An isoleucine in a loop of the bacterial polysaccharide biosynthesis protein CapD-like domain-containing protein stood out at an otherwise largely helical site, because its backbone hydrogen-bonded to the starting nanobody's backbone. All structures and binding effects here were predicted, not measured.

Target: MLENKVVLITGGTGSFGNTAVPIILKNCNPAKVIIFSRDEMKQWEMAKSFKNDDRVRFFIGDVRDKDRLYRALDGVDVVIHAAATKIVPTAEYNPFECVKTNVIGAMNLIDACIDKGVEKVVALSTDKASSPINLYGATKLASDKLFVAGNSYSGEHSTKFSVVRYGNVMGSRGSVIPFFMQMRNDDFYTYY

Starting nanobody: DVQLVESGGGLVQAGGSLGLSCAASGTLFRIVMMGWYRQAPGKQREMVATSTNGRITIYADSAKGRFTISRDNAKNTVYLQMNSLKPEDTAVYYCNYIDRDRSGDIAIYWGQGTQVTVSS

Modelled complex:
């Protein structure tokens, strides 16, 4: 349930964010949607679609920068972590960047969300972690496990972590409606 | 200058067991992830097992129930116990360490590999 909530989407200029943000604004009545991503040009292009909607905010940042996350998460109720969903062909991937984003970024985000009192964190996992699993795939699987383990680290904090498969979110028609129905049930989907 | 050296490979009959180890020389500051990968001829290198942040273990489906990753932090050593070996497990096995230095930078190290051959 996102009604009257402040929602932050990491990697929000990617395919999930471009599909989900319009649907959230139209159907969920959020208080604010914050697009958190590194690419200023993609943010500028995306912002053209939302010029007259003052609920949309853009925040230039990177999950690898923990201090930036603390700043961005002030007053945030729900986080959708989509920054690690991009599939990169082996010839184009940078293993150092994959580790920084998928493993270090997950650790930073988990810590910051707990410390800032975020209510719910939903990390998106991809269906495309197929066999054989390379180092990139291993870092994405590690990210999923770290988010689930985050529920054990919350302690006194009420932050809840879940992992949702990317294919289930986007559906065959690109609808995120199944995703929001799954969030309402408080059931967590298993990894693949 | 960190170097990883695998050992424990060899020839074993199907159904047998092997224990691999991977020792790191040089200075490591904060090991974020350790793992075992394998590459059979004509195939891509694939994950077998990983240990992340000392708490999370992940196994490939082909390894679950048969292989066990473990680590000795005092010796900077990772192990792979392989039981119920099959001819399909024949490959060069590589260890991988991911270290985060004091400045927060990431270093990725691979060993040179150890051959595991499982005969029928």
């Amino acid at each position: 349930m996102l009604e009257n909530k402040v929602v932050l989407i990491t990697g929000g200029t990617g395919s999930f964010g471009n599909t989900a943000v319009p649907i959230i604004l139209k159907n969920c009545n959020p208080a604010k949607v914050i697009i958190f991503s590194r690419d200023e040009m993609k943010q500028w292009e995306m912002a053209k679609s939302f010029k007259n909607d003052d609920r949309v905010r853009f925040f230039i940042g990177d999950v690898r920068d923990k201090d930036r996350l603390y700043r961005a998460l002030d007053g945030v109720d729900v986080v959708i972590h989509a920054a690690a969903t991009k599939i990169v062909p082996t010839a184009e991937y940078n293993p150092f960047e994959c580790v920084k984003t998928n493993v270090i970024g997950a650790m930073n985000l988990i810590d910051a969300c707990i410390d800032k009192g975020v209510e719910k964190v939903v990390a998106l996992s991809t269906d495309k972690a197929s066999s054989p699993i390379n180092l990139y795939g291993a870092t994405k699987l590690a990210s999923d496990k770290l988010f689930v383990a985050g529920n054990s680290y919350s302690g006194e904090h009420s932050t809840k972590f879940s992992v949702v498969r990317y294919g289930n979110v986007m559906g065959s028609r690109g609808s995120v409606i199944p995703f929001f129905m799954q969030m309402r049930n408080d059931d967590f989907y298993t990894y693949y | 200058d960190v170097q990883l050296v695998e050992s424990g490979g060899g020839l074993v009959q199907a159904g047998g067991s092997l224990g691999l180890s991977c020792a790191a020389s040089g200075t490591l500051f904060r090991i974020v992830m350790m793992g075992w990968y394998r590459q059979a001829p004509g195939k891509q290198r694939e994950m077998v097992a990983t240990s992340t942040n000392g708490r999370i273990t992940i196994y490939a489906d082909s390894a679950k129930g048969r292989f066990t990753i473990s680590r000795d932090n005092a010796k900077n050593t990772v192990y792979l116990q392989m039981n119920s070996l099959k001819p399909e497990d024949t490959a060069v096995y590589y260890c991988n360490y991911i270290d985060r230095d004091r400045s927060g930078d990431i270093a990725i190290y691979w060993g040179q590999g150890t051959q595991v051959t499982v005969s029928s």

Numbering is sequential along each chain, without an antibody scheme. Every mutation was made in the incumbent, the best binder so far.

Step 1, p.Asn53Ile + p.Ile98Leu, changed a CDR2 residue against target Met107 and a CDR3 residue against target Val99. Predicted binding was much weaker. No reliable pose emerged, so neither the lost polar group nor the altered branching could be singled out.

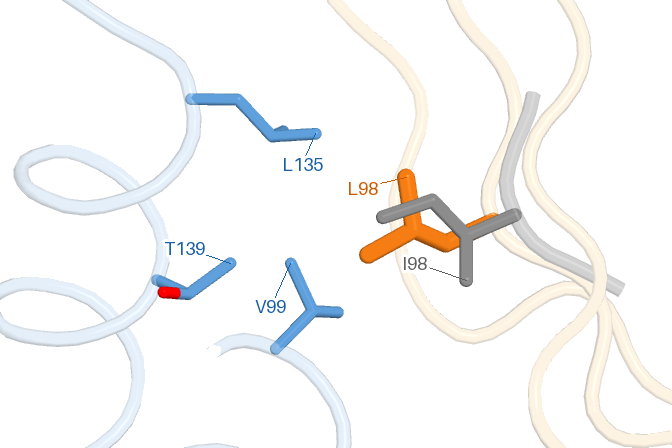
Binder p.Ile98Leu, old side chain gray and new orange, with target Val99, Leu135 and Thr139 in blue. Throughout, dashed lines are the polar contacts of just the one model drawn; some don't hold up in repeat predictions, and the text doesn't count them.

In step 2, p.Met33Ile + p.Arg100Phe replaced side chains touching target Ala138 and Ile104, respectively. The result was a large predicted loss. The binder's placement became uncertain; perhaps stiffer side chains fitted poorly where flexible ones had been.

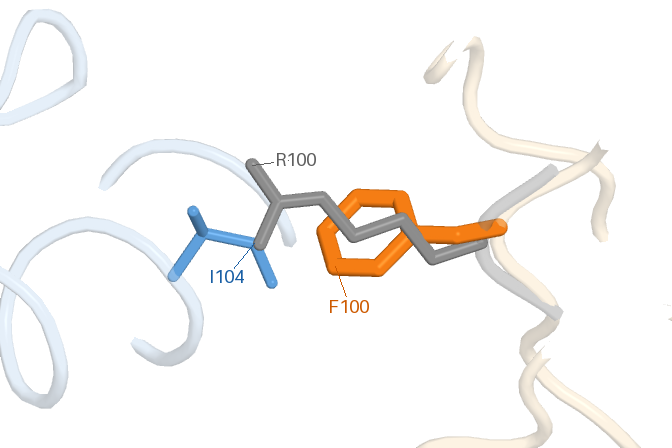
Binder p.Arg100Phe, overlaid on the earlier pose, with target Ile104.

Step 3, p.Arg55Met + p.Ile56Val, altered CDR2 where it met target Tyr153 and Lys145, respectively. This design was predicted to bind better and became the incumbent. Both contacts persisted, and binder Val56 also reached target Leu146. The smaller residue may have let the loop settle against the helix, though either mutation could have been responsible.

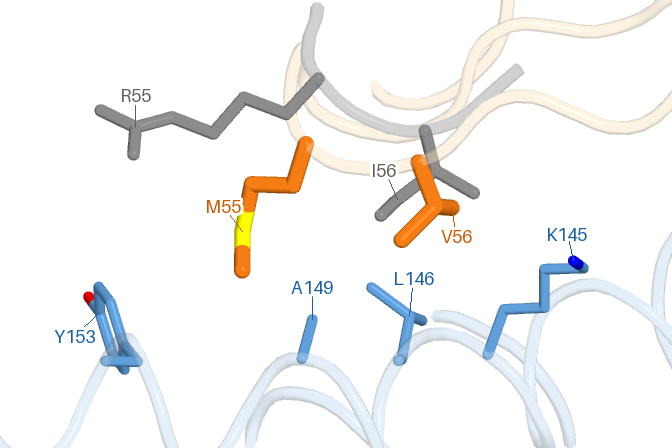
Binder p.Arg55Met + p.Ile56Val with target Lys145, Leu146, Ala149 and Tyr153.

Step 4 combined p.Asn53Ile + p.Asp105Ser + p.Ile106Ala. Binder Asn53 had touched target Met107, Asp105 had lacked a consistent partner, and Ile106 had nestled among target Phe96, Val99, Lys100 and Ile104. The variant was expected to be a much weaker binder. It had no dependable pose. Alanine plausibly left that hydrophobic patch underfilled, although p.Asn53Ile was again a suspect.

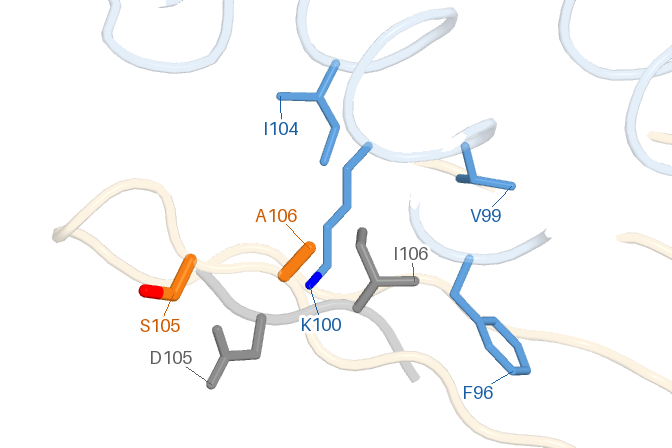
Binder p.Asp105Ser + p.Ile106Ala with target Phe96, Val99, Lys100 and Ile104.

Step 5 was p.Ile58Glu + p.Asn96Leu + p.Asp105Lys. Binder Ile58 had rested on target Leu141, Ala142 and Lys145, while binder Asn96 grazed target Leu135 and binder Asp105 made no lasting contact. The combination was predicted to be very harmful. Its geometry was unresolved, but a charge on a largely nonpolar surface was one likely cost.

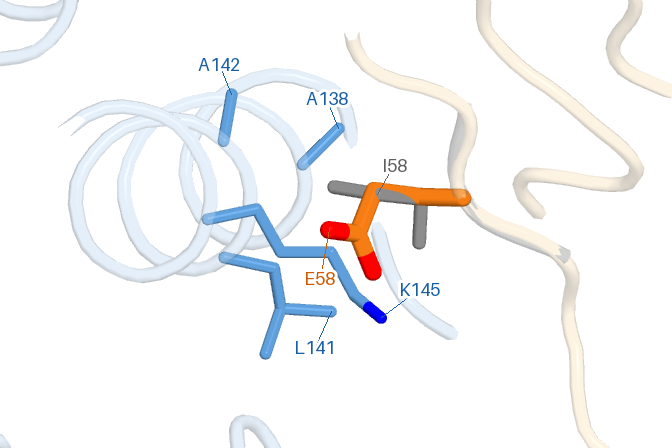
Binder p.Ile58Glu, overlaid on the earlier pose, with target Ala138, Leu141, Ala142 and Lys145.

In step 6, p.Met55Arg + p.Arg100Tyr changed the residues against target Tyr153 and Ile104, respectively. Predicted binding was far weaker, without a trustworthy pose. Since the starting binder had accommodated Arg55, suspicion fell on placing another aromatic ring at position 100.

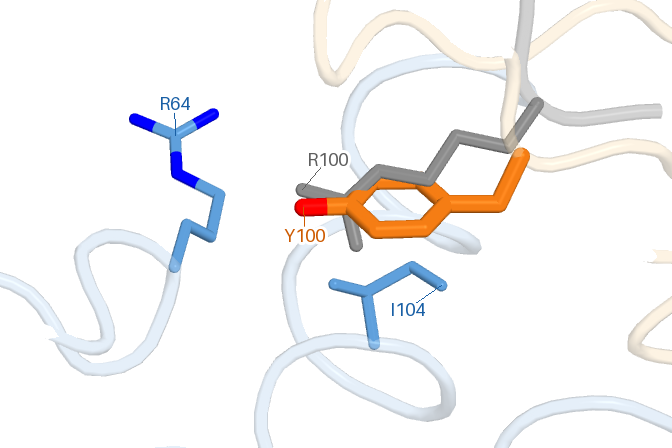
Binder p.Arg100Tyr with target Arg64 and Ile104.

Step 7 introduced p.Met55Trp + p.Val56Phe + p.Thr57Asp. The methionine had contacted target Tyr153, the valine target Lys145 and Leu146, and the threonine had just brushed that lysine. The design was predicted to bind worse. Binder Trp55 added target Leu146 and binder Phe56 added target Ala149, while the aspartate held no regular contact. The extra packing did not explain the loss.

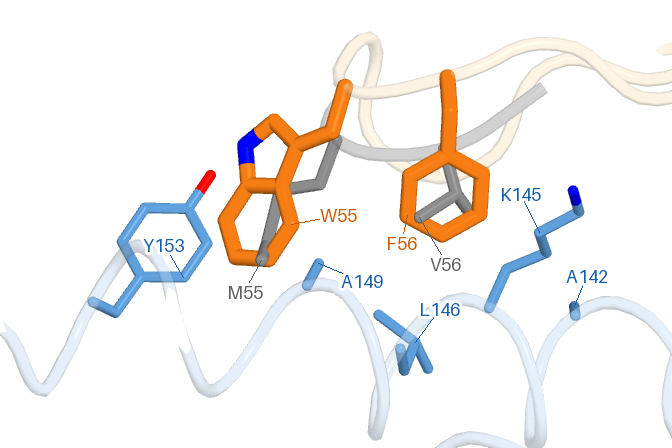
Binder p.Met55Trp + p.Val56Phe with target Ala142, Lys145, Leu146, Ala149 and Tyr153.

Step 8, p.Asn96Ser + p.Ile108Val, shortened two CDR3 residues, the first skimming target Leu135 and the second lying against target Pro95, Phe96 and Leu135. A large predicted loss followed. Trimming the isoleucine may have loosened this hydrophobic cluster, but the complex was too uncertain to tell.

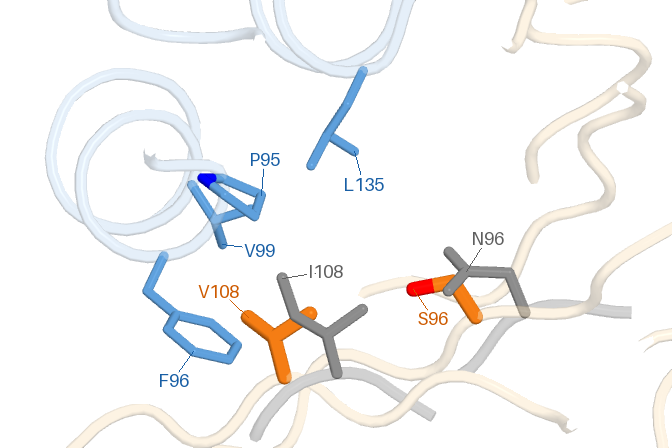
Binder p.Asn96Ser + p.Ile108Val with target Pro95, Phe96, Val99 and Leu135.

In step 9, p.Ile58Thr + p.Arg100Asp replaced the isoleucine on target Leu141, Ala142 and Lys145 and the arginine on target Ile104. The pair was predicted to bind far worse. No convincing arrangement was found; threonine may have been too small and polar to cover the helix.

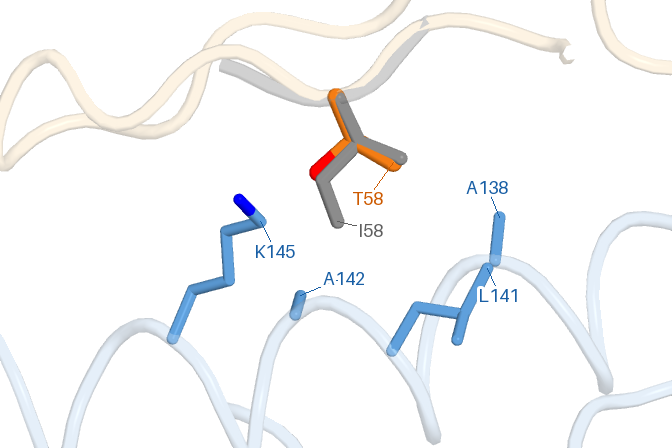
Binder p.Ile58Thr, overlaid on the earlier pose, with target Ala138, Leu141, Ala142 and Lys145.

Step 10, p.Thr57Asp + p.Ile58Tyr, changed that same isoleucine and its neighbour, which lightly touched target Lys145. Predicted binding was much weaker, and new contacts could not be assigned. Tyrosine may have been too bulky, although p.Thr57Asp had also featured in step 7.

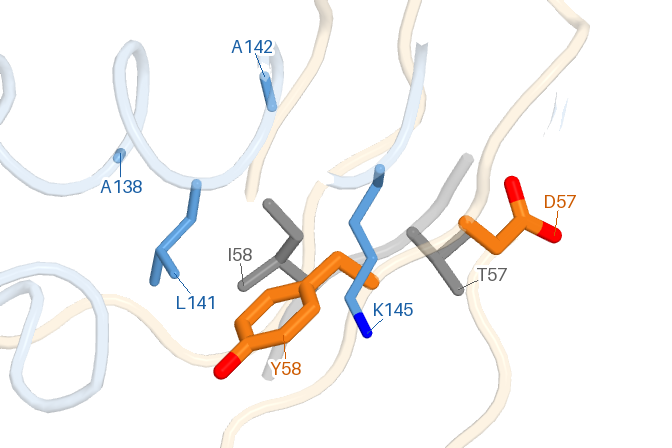
Binder p.Thr57Asp + p.Ile58Tyr with target Ala138, Leu141, Ala142 and Lys145.

Step 11, p.Val32Leu + p.Met55Trp + p.Asn96Phe, enlarged residues that met target Ile104, Tyr153 and, marginally, Leu135, in that order. This was expected to be a far weaker binder. Crowding was a reasonable guess, with no credible pose to check it against.

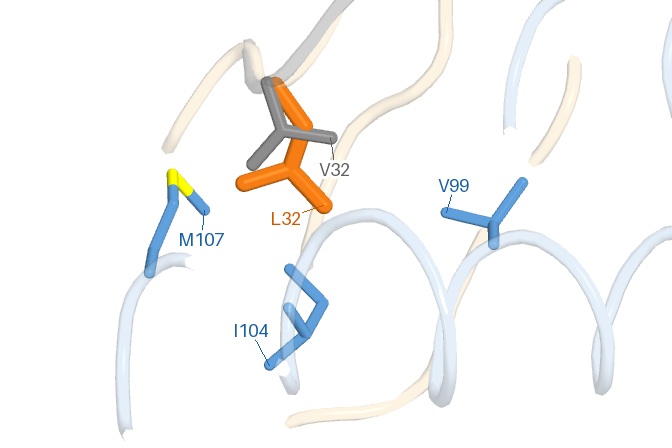
Binder p.Val32Leu, overlaid on the earlier pose, with target Val99, Ile104 and Met107.

Step 12 was p.Thr57Trp + p.Ile58Leu + p.Arg100Asp. The threonine had grazed target Lys145, the isoleucine had covered target Leu141, Ala142 and Lys145, and the arginine had met target Ile104. Predicted binding was about unchanged, and the incumbent stayed. The replacements preserved those contacts, though binder Met47 lost target Ala138. Because Asp100 was tolerated here, the threonine at binder position 58 became the likelier cause of step 9's loss.

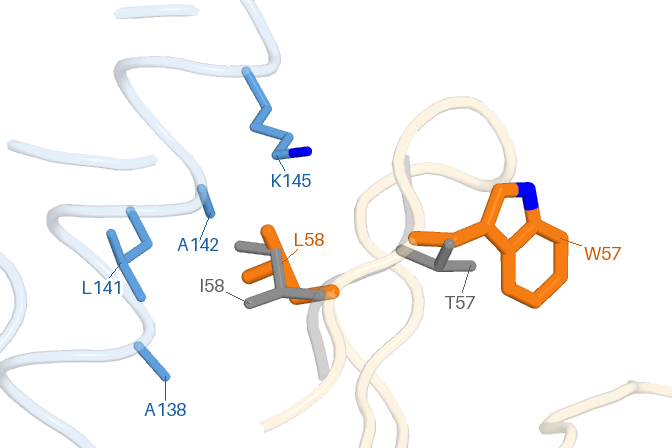
Binder p.Thr57Trp + p.Ile58Leu with target Ala138, Leu141, Ala142 and Lys145.

In step 13, p.Thr52Val + p.Ile106Val changed a CDR2 residue against target Ala142 and Leu146 and a CDR3 residue among target Phe96, Val99, Lys100 and Ile104. The pair was predicted to be helpful and was carried forward. Binder Val52 kept its partners, Val106 gave up only target Ile104, and binder Val56 lost target Leu146. Meanwhile binder Met33 gained target Val103, and binder Asp105 formed a salt bridge with target Lys100. Exchanging a hydroxyl for a methyl may have suited the nonpolar helix face, or the smaller residue may have let CDR3 resettle.

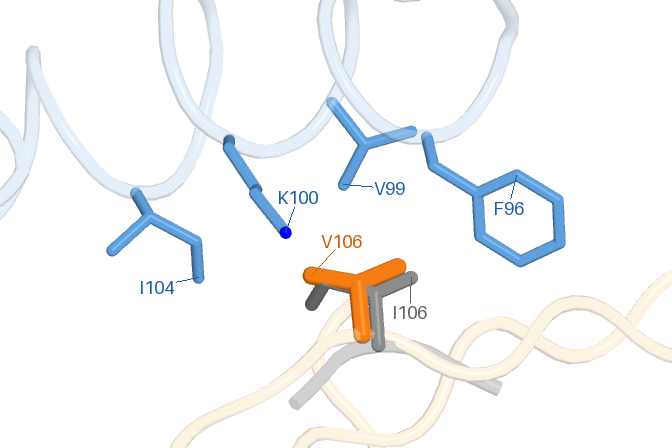
Binder p.Ile106Val with target Phe96, Val99, Lys100 and Ile104.

Step 14 brought p.Asn53Ser + p.Met55Arg + p.Ala107Ser. The asparagine had touched target Met107, the methionine by now target Leu146 and Tyr153, and the alanine, faintly, target Phe96. A predicted gain made this the incumbent. The serines kept the old contacts, while binder Arg55 lay along target Met107 and Leu146 and formed a salt bridge with Asp111. Binder Val32, Val56 and Ile98 gained target Val103, Leu146 and Leu135, respectively, and binder Ile58 lost target Lys145. The charge pair probably helped, but the starting Arg55 had lacked it, suggesting a dependence on the surrounding mutations.

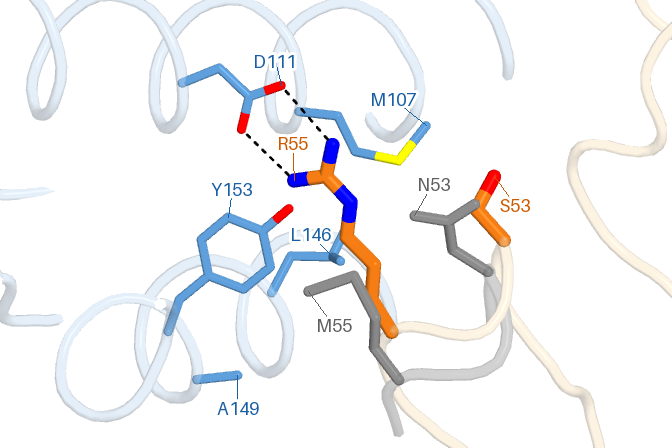
Binder p.Asn53Ser + p.Met55Arg with target Met107, Asp111, Leu146, Ala149 and Tyr153.

Step 15, p.Val56Phe + p.Arg100Met, replaced the valine on target Lys145 and Leu146 and the arginine on target Ile104. Predicted binding was far weaker. Both new residues retained those partners, but binder Val32 lost target Ile104, and binder Ser53 and Arg55 lost target Met107. The phenylalanine, also present in step 7, may have displaced CDR2, though it was never tried alone.

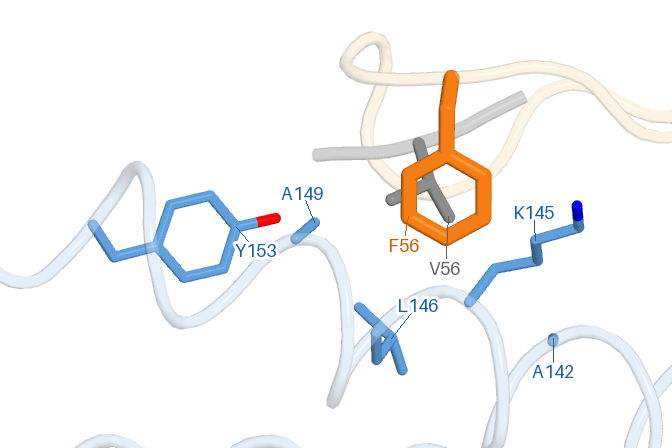
Binder p.Val56Phe with target Ala142, Lys145, Leu146, Ala149 and Tyr153.

The best design came from step 14 and carried p.Thr52Val + p.Asn53Ser + p.Ile56Val + p.Ile106Val + p.Ala107Ser, with position 55 back at arginine. It was predicted to bind far better than the start, through a confidently modelled interface.

Final nanobody: DVQLVESGGGLVQAGGSLGLSCAASGTLFRIVMMGWYRQAPGKQREMVATSVSGRVTIYADSAKGRFTISRDNAKNTVYLQMNSLKPEDTAVYYCNYIDRDRSGDVSIYWGQGTQVTVSS

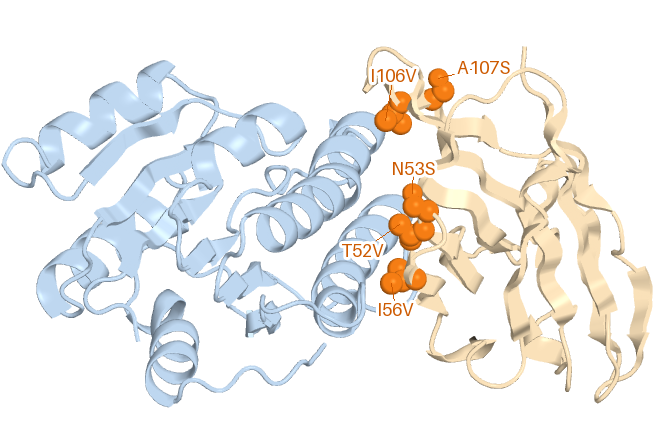
The final complex, target pale blue and binder pale orange, with side chains that differ from the start as orange spheres.

Overall, the predictions favored compact aliphatic side chains against the target's helices. In CDR2, that meant valines at 52 and 56 on target Leu146, and isoleucine or leucine at 58 on target Leu141 and Ala142. In CDR3, Ile98, Val106 and Ile108 covered the target's Phe96, Val99 and Leu135 patch, while CDR1 Val32 and Met33 met target Val103. Salt bridges joined binder Arg55 to target Asp111 and binder Asp105 to target Lys100. Framework contacts, including the backbone bond from binder Met47 to target Ile133, were never directly varied. The predictions disfavored combinations with aromatic rings at binder positions 56, 58 or 100, polar residues at 58, isoleucine at 53, alanine at 106 or valine at 108, although no mutation was tested in isolation.